Biochemist: The target is an antibiotic biosynthesis monooxygenase from Gammaproteobacteria, and the site is mostly helices and loops. Its sequence is: MAATFLTNSLSCCACSYTRFPVAGKVKPQFKQTFLDHMAELSAIVRQEQGCISYQQNISVDEPLTLFLYEQWQSQALLNAHLASSHMQQHLKQARPWFDWVEMKTFEAQVFDLMESNHE

The starting antibody Fv is: VH: QVQLVQSGAEVKKPGASVKVSCKASGYTFTDFILNWVRQATGQGLEWMGWMDPETGKTGYAQKFQGRVTMTRNTSISTAYMELSSLRSEDTAVYYCARLPPIQIFGPNYGGAVWGQGTTVTVSS VL: QSVLTQPPSVSAAPGQKVTISCSGSSSKVRGLSIYWYQQLPGTAPKLLIYSNDDRPSGIPDRFSGSKSGTSATLGITGLQTGDEADYYCGTRASETSLDWVFGGGTKLTVL

Structural biologist: All structures and binding changes here are computed from predicted interfaces, not measured. Numbering is sequential along each chain. Antibody residues are marked heavy or light; the rest are the target's.

Biochemist: Heavy Asn108 has no steady contact, and light Gly31 grazes Ser85. What's the verdict on heavy N108D + light G31H?

Structural biologist: Favourable: predicted binding improves, making this the incumbent, the design we build on. Heavy Asp108 makes no steady contact either, and light His31 grazes Ser85 and Gln89. Heavy Ile104 leaves Leu82, but light Asp54 gains a salt bridge to Lys92, suggesting an indirect benefit.

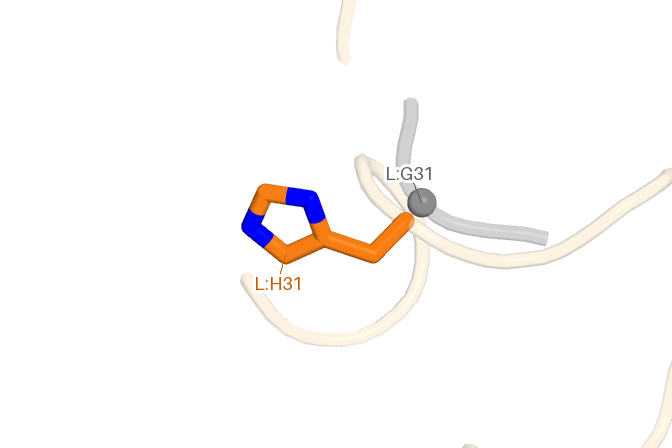
Light G31H, with old in gray and new in orange; target residues, otherwise blue, are too distant to appear. Here and below, any dashes link polar atoms that lie close in one sampled model; only those that persist from model to model count as bonds in the text.

Biochemist: Light Glu95 rests on Ile44, and light Thr96 on Gln47 and Glu48. Following light E95S + T96S, how does binding compare?

Structural biologist: It's predicted to be worse than the incumbent's. Light Ser95 only brushes the target, and light Ser96 keeps just Gln47. Serines probably fill this patch poorly.

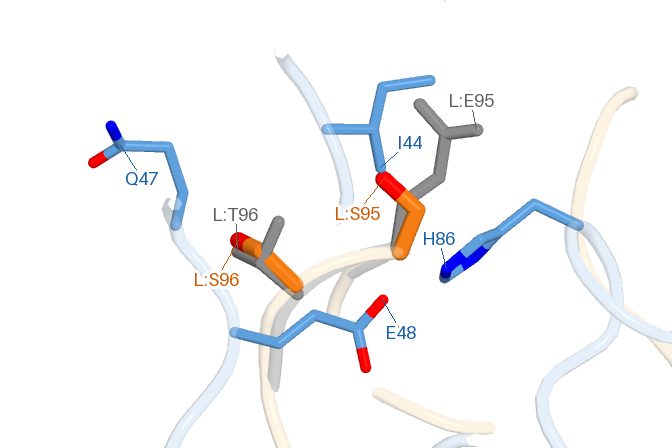
Light E95S + T96S beside target Ile44, Gln47, Glu48 and His86.

Biochemist: Heavy Asp52 hydrogen-bonds to Ser74, and light Glu95 meets Ile44. Will the target be bound less tightly after heavy D52L + light E95K?

Structural biologist: Yes, far less tightly in the prediction. No reliable pose emerges, so contacts can't explain it.

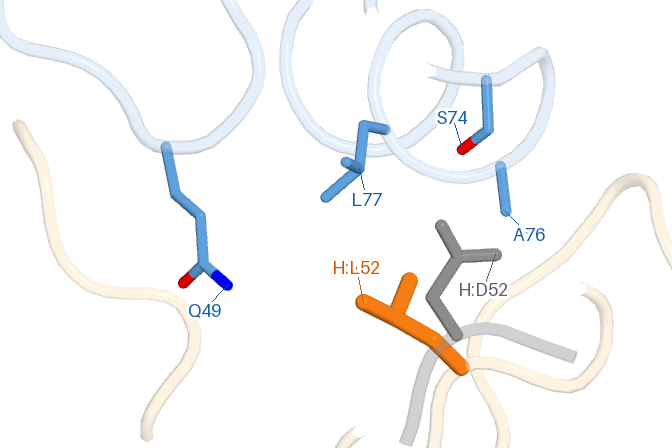
Heavy D52L with target Gln49, Ser74, Ala76 and Leu77.

Biochemist: Light Leu32 skims Ser85, and light Leu98 lies against Gln49. Does light L32Y + L98Q make the association less stable?

Structural biologist: Yes, the modelled association is far less stable. This variant can't be placed confidently either, leaving the cause open.

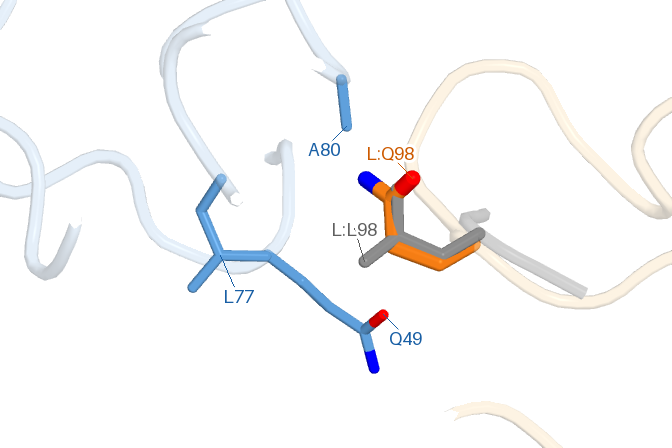
Light L98Q with target Gln49, Leu77 and Ala80.

Biochemist: In CDR-H3, heavy Phe105 grazes Leu82, while heavy Gly111 lacks steady contact. What's the verdict on heavy F105L + G111K?

Structural biologist: Favourable: computed binding improves, and this becomes the incumbent. Heavy Leu105 just brushes Asn79, and heavy Lys111 has no steady partner. However, heavy Ile104 regains Leu82 and light Ser33 hydrogen-bonds to Gln88, so the pair may help other residues settle.

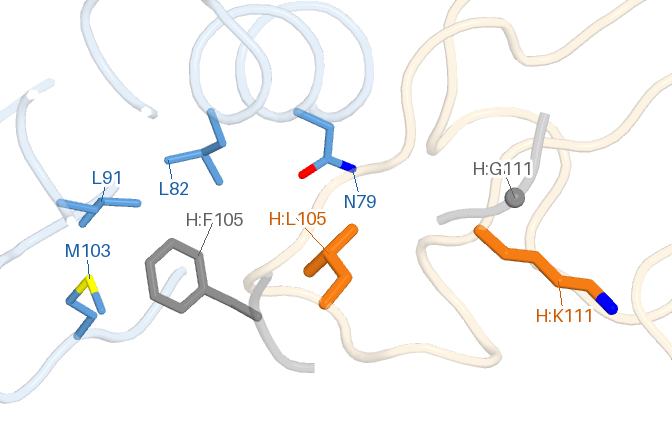
Heavy F105L + G111K with target Asn79, Leu82, Leu91 and Met103.

Biochemist: Heavy Ile33 sits on Ala76, and light Thr96 on Gln47 and Glu48. How does heavy I33V + light T96D compare with the incumbent?

Structural biologist: It's predicted to bind worse, although those contacts persist. Aspartate may repel Glu48, or valine may cover Ala76 less well.

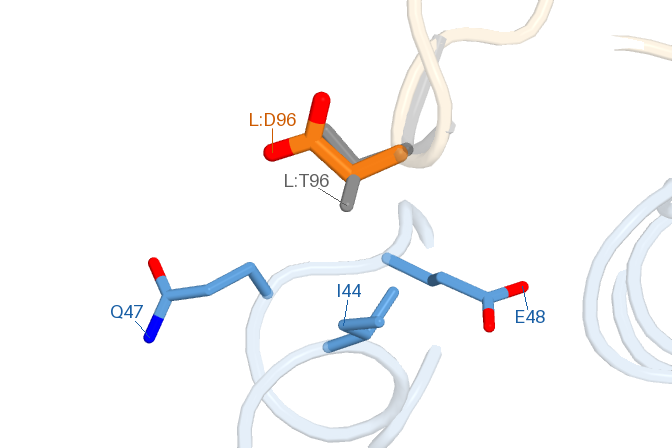
Light T96D beside target Ile44, Gln47 and Glu48.

Biochemist: Heavy Ile102 contacts Asn79, and light Ser33 hydrogen-bonds to Ser85 and Gln88. Is binding less tight after heavy I102L + light S33W?

Structural biologist: Yes, predicted binding is far weaker. Heavy Leu102 adds Leu82 and Ala83, but light Trp33 loses both bonds, and light Tyr35 loses its bond to Ala83's backbone. Tryptophan's bulk probably disrupts this polar network.

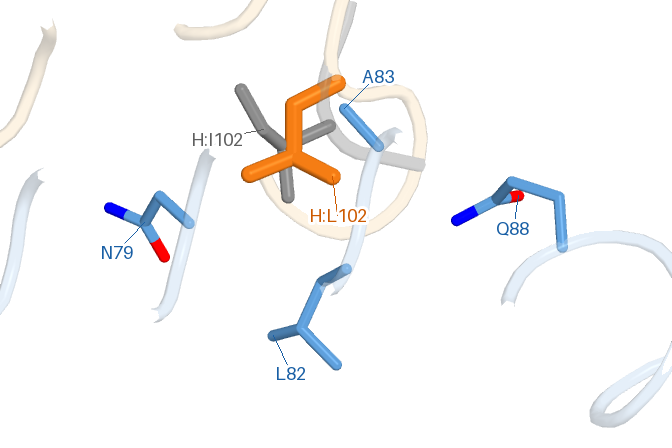
Heavy I102L with target Asn79, Leu82, Ala83 and Gln88.

Biochemist: Heavy Lys57 hydrogen-bonds to Gln73, and light Asp53 forms a salt bridge with Lys92. Does heavy K57H + light D53W destabilize the association?

Structural biologist: Yes, greatly, in the model. Both new residues merely skim those partners. Histidine has less reach and tryptophan no charge, which plausibly explains the loss.

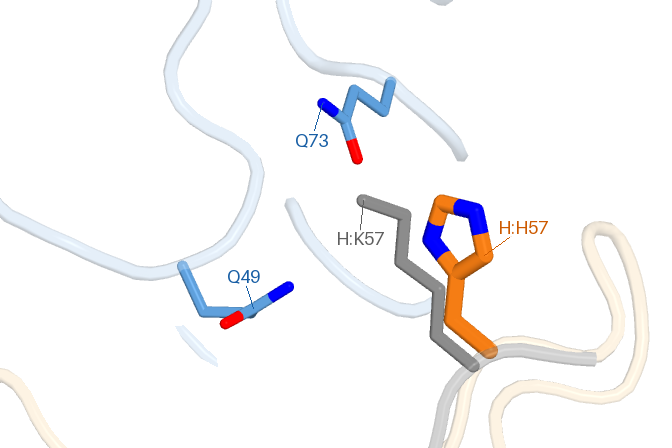
Heavy K57H near target Gln49 and Gln73.

Biochemist: What's the verdict on heavy K57Y + light T96R, replacing that lysine at Gln73 and the threonine at Gln47 and Glu48?

Structural biologist: Unfavourable, with weaker predicted binding. Heavy Tyr57 leans on Gln73 without the hydrogen bond, and light Arg96 loses Glu48 despite its complementary charge. New CDR-H3 contacts apparently don't compensate.

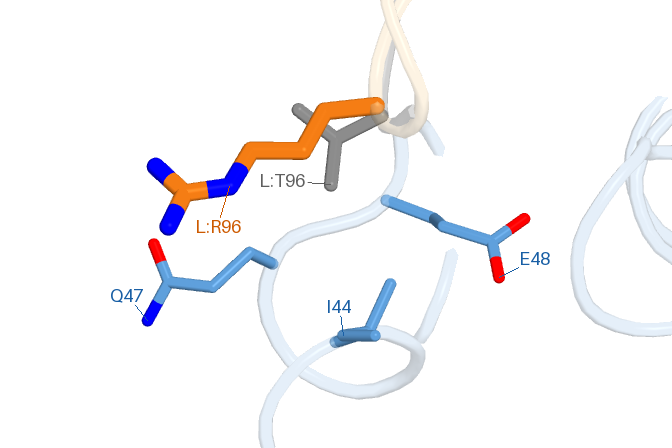
Light T96R beside target Ile44, Gln47 and Glu48.

Biochemist: Light Ser33 bonds to Ser85 and Gln88, and light Glu95 touches Ile44. Following light S33N + E95Y, how does binding compare?

Structural biologist: It's computed to be far worse. Light Asn33 keeps the backbone bond to Ser85 but loses Gln88, while light Tyr95 trades Ile44 for His86. Either loss could matter.

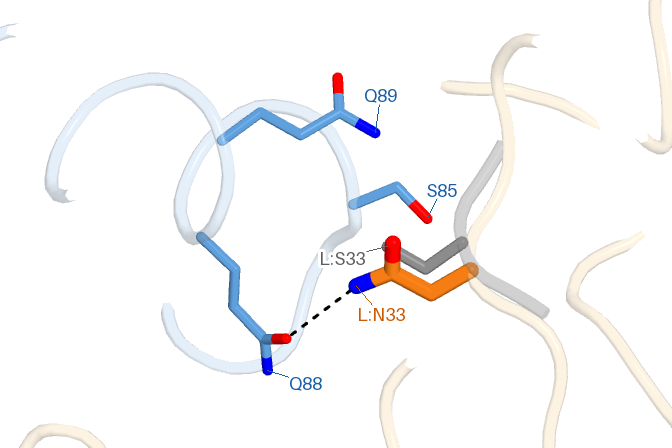
Light S33N with target Ser85, Gln88 and Gln89.

Biochemist: Heavy Asp52 engages Ser74 and Leu77, and light Thr96 meets Gln47 and Glu48. Will the target be held less tightly after heavy D52L + light T96K?

Structural biologist: Yes, less tightly, by prediction. Heavy Leu52 keeps Leu77, but its side chain can't bond to Ser74, and neighbouring contacts disappear. Light Lys96 bonds to Gln47 but loses Glu48. The aspartate may help position CDR-H2.

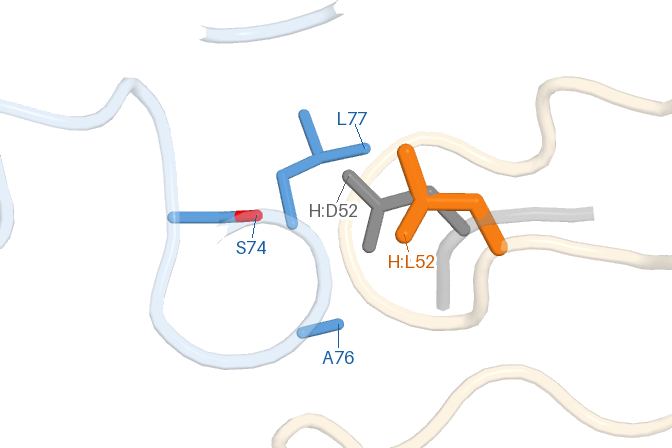
Heavy D52L beside target Ser74, Ala76 and Leu77.

Biochemist: Does light E95S + T96S, replacing the partners of Ile44, Gln47 and Glu48, make the present incumbent's association less stable?

Structural biologist: Yes, far less stable in the model. Both serines make only glancing contact, again suggesting that this patch needs more side chain.

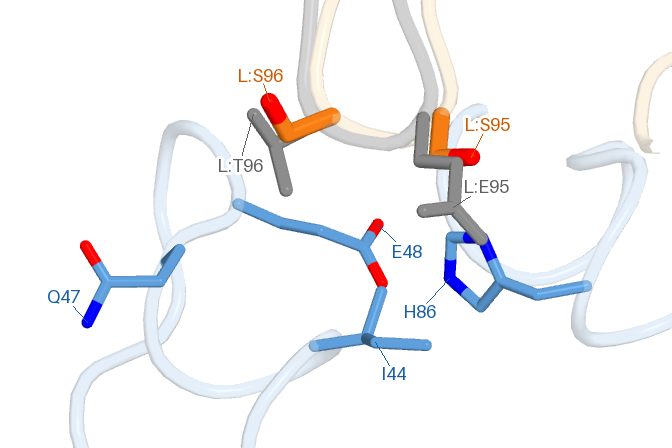
Light E95S + T96S with target Ile44, Gln47, Glu48 and His86.

Biochemist: Heavy Asp31 touches Gln75 and bonds through its backbone to Asn79; light Ser33 bonds to Ser85 and Gln88. What's the verdict on heavy D31F + light S33L?

Structural biologist: Unfavourable: expected binding weakens. Heavy Phe31 preserves both contacts, but light Leu33 loses its hydrogen bonds, and light Asp53 loses its Lys92 bridge. I suspect the serine swap, though it isn't isolated.

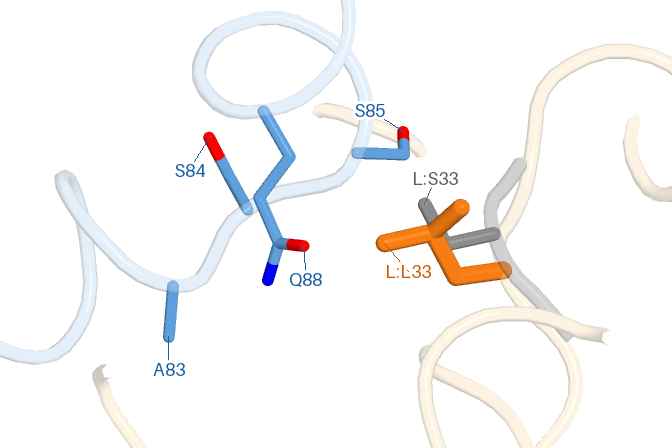
Light S33L with target Ala83, Ser84, Ser85 and Gln88.

Biochemist: Heavy Asp52 contacts Ser74 and Leu77, while heavy Thr55 grazes Gln73 and Ser74. How does heavy D52T + T55N compare?

Structural biologist: It's predicted to bind far worse. Heavy Thr52 only brushes Leu77, and heavy Asn55 has no steady contact. Heavy Glu54 and heavy Lys57 also lose hydrogen bonds, suggesting the loop shifts.

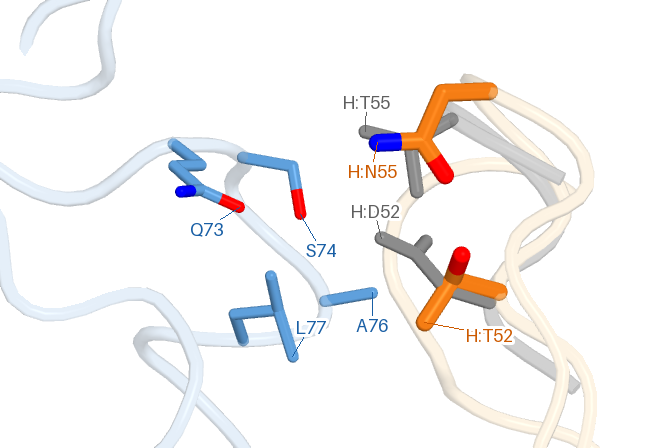
Heavy D52T + T55N with target Gln73, Ser74, Ala76 and Leu77.

Biochemist: Heavy Leu105 skims Asn79, and light Glu95 rests on Ile44. Is binding less tight after heavy L105H + light E95W?

Structural biologist: Yes, far less tight, as computed. Heavy His105 lacks steady contact, while light Trp95 still meets Ile44. The contacts don't explain so large a drop.

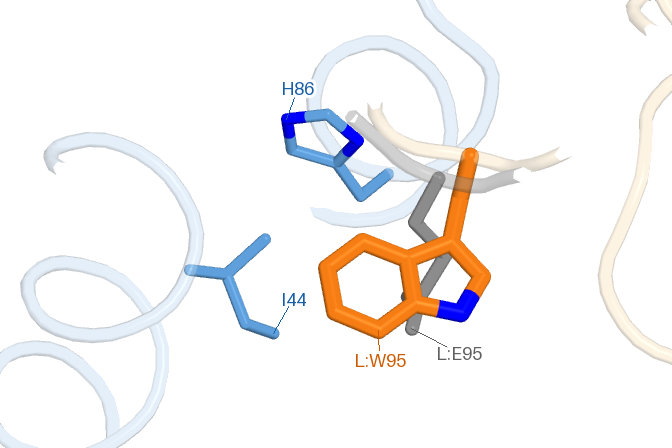
Light E95W near target Ile44 and His86.

Biochemist: Heavy Ile102 lies against Asn79, and light Thr96 against Gln47 and Glu48. Does heavy I102H + light T96L destabilize the association?

Structural biologist: Yes, modelled stability falls. Heavy His102 moves to Leu82 and Ala83. Light Leu96 keeps its partners, but light Glu95 loses Ile44 and heavy Asp52 loses Leu77, perhaps reflecting a poorer overall fit.

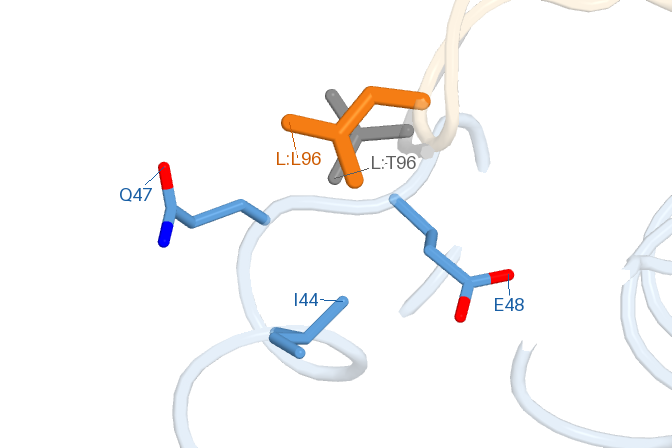
Light T96L beside target Ile44, Gln47 and Glu48.

Biochemist: Heavy Asp52 meets Ser74 and Leu77, and heavy Pro101 grazes Ala83. What's the verdict on heavy D52L + P101S?

Structural biologist: Unfavourable, with far weaker predicted binding. Without a trustworthy pose, blaming a lost hydrogen bond or a more flexible loop is conjecture.

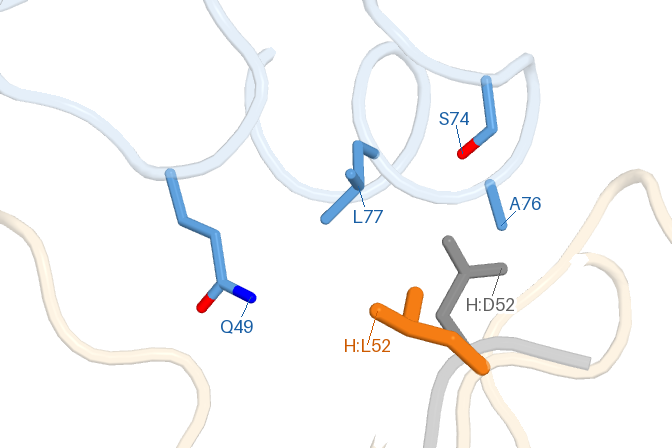
Heavy D52L among target Gln49, Ser74, Ala76 and Leu77.

Biochemist: Which design is best overall?

Structural biologist: The one carrying heavy F105L + N108D + G111K and light G31H. It's predicted to bind far better than the start, with moderate confidence in the interface. Its sequence is: VH: QVQLVQSGAEVKKPGASVKVSCKASGYTFTDFILNWVRQATGQGLEWMGWMDPETGKTGYAQKFQGRVTMTRNTSISTAYMELSSLRSEDTAVYYCARLPPIQILGPDYGKAVWGQGTTVTVSS VL: QSVLTQPPSVSAAPGQKVTISCSGSSSKVRHLSIYWYQQLPGTAPKLLIYSNDDRPSGIPDRFSGSKSGTSATLGITGLQTGDEADYYCGTRASETSLDWVFGGGTKLTVL

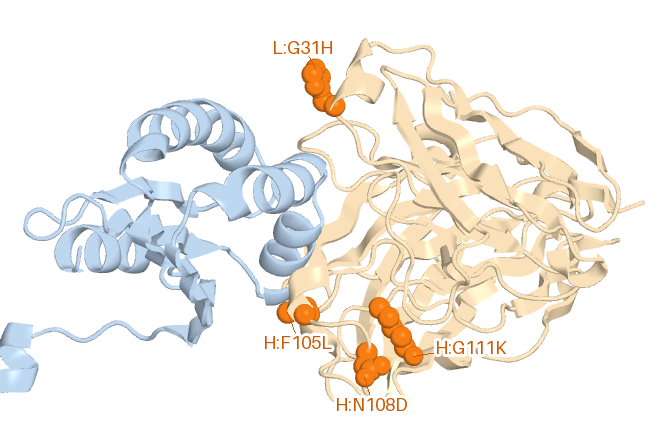
The final complex, with target pale blue, binder pale orange and changed side chains as orange spheres.

Biochemist: What does this target want from a binder?

Structural biologist: Swaps come in pairs, so individual preferences are inferences. The predictions favour aspartate at heavy 52 for Ser74, lysine at heavy 57 for Gln73, a small serine at light 33 for Ser85 and Gln88, and acids at light 53 and 54 for Lys92.

For packing, they favour keeping heavy Ile33, Ile102 and Ile104 along the target's Ala76 to Leu82 stretch, and the long light Glu95, branched light Thr96 and hydrophobic light Leu98 against Ile44 through Gln49.

They disfavour trading polar bonds for bulk, or shrinking or enlarging light 95 and 96. The predicted gains come from positions with little direct contact, changed while the main contact residues stay in place.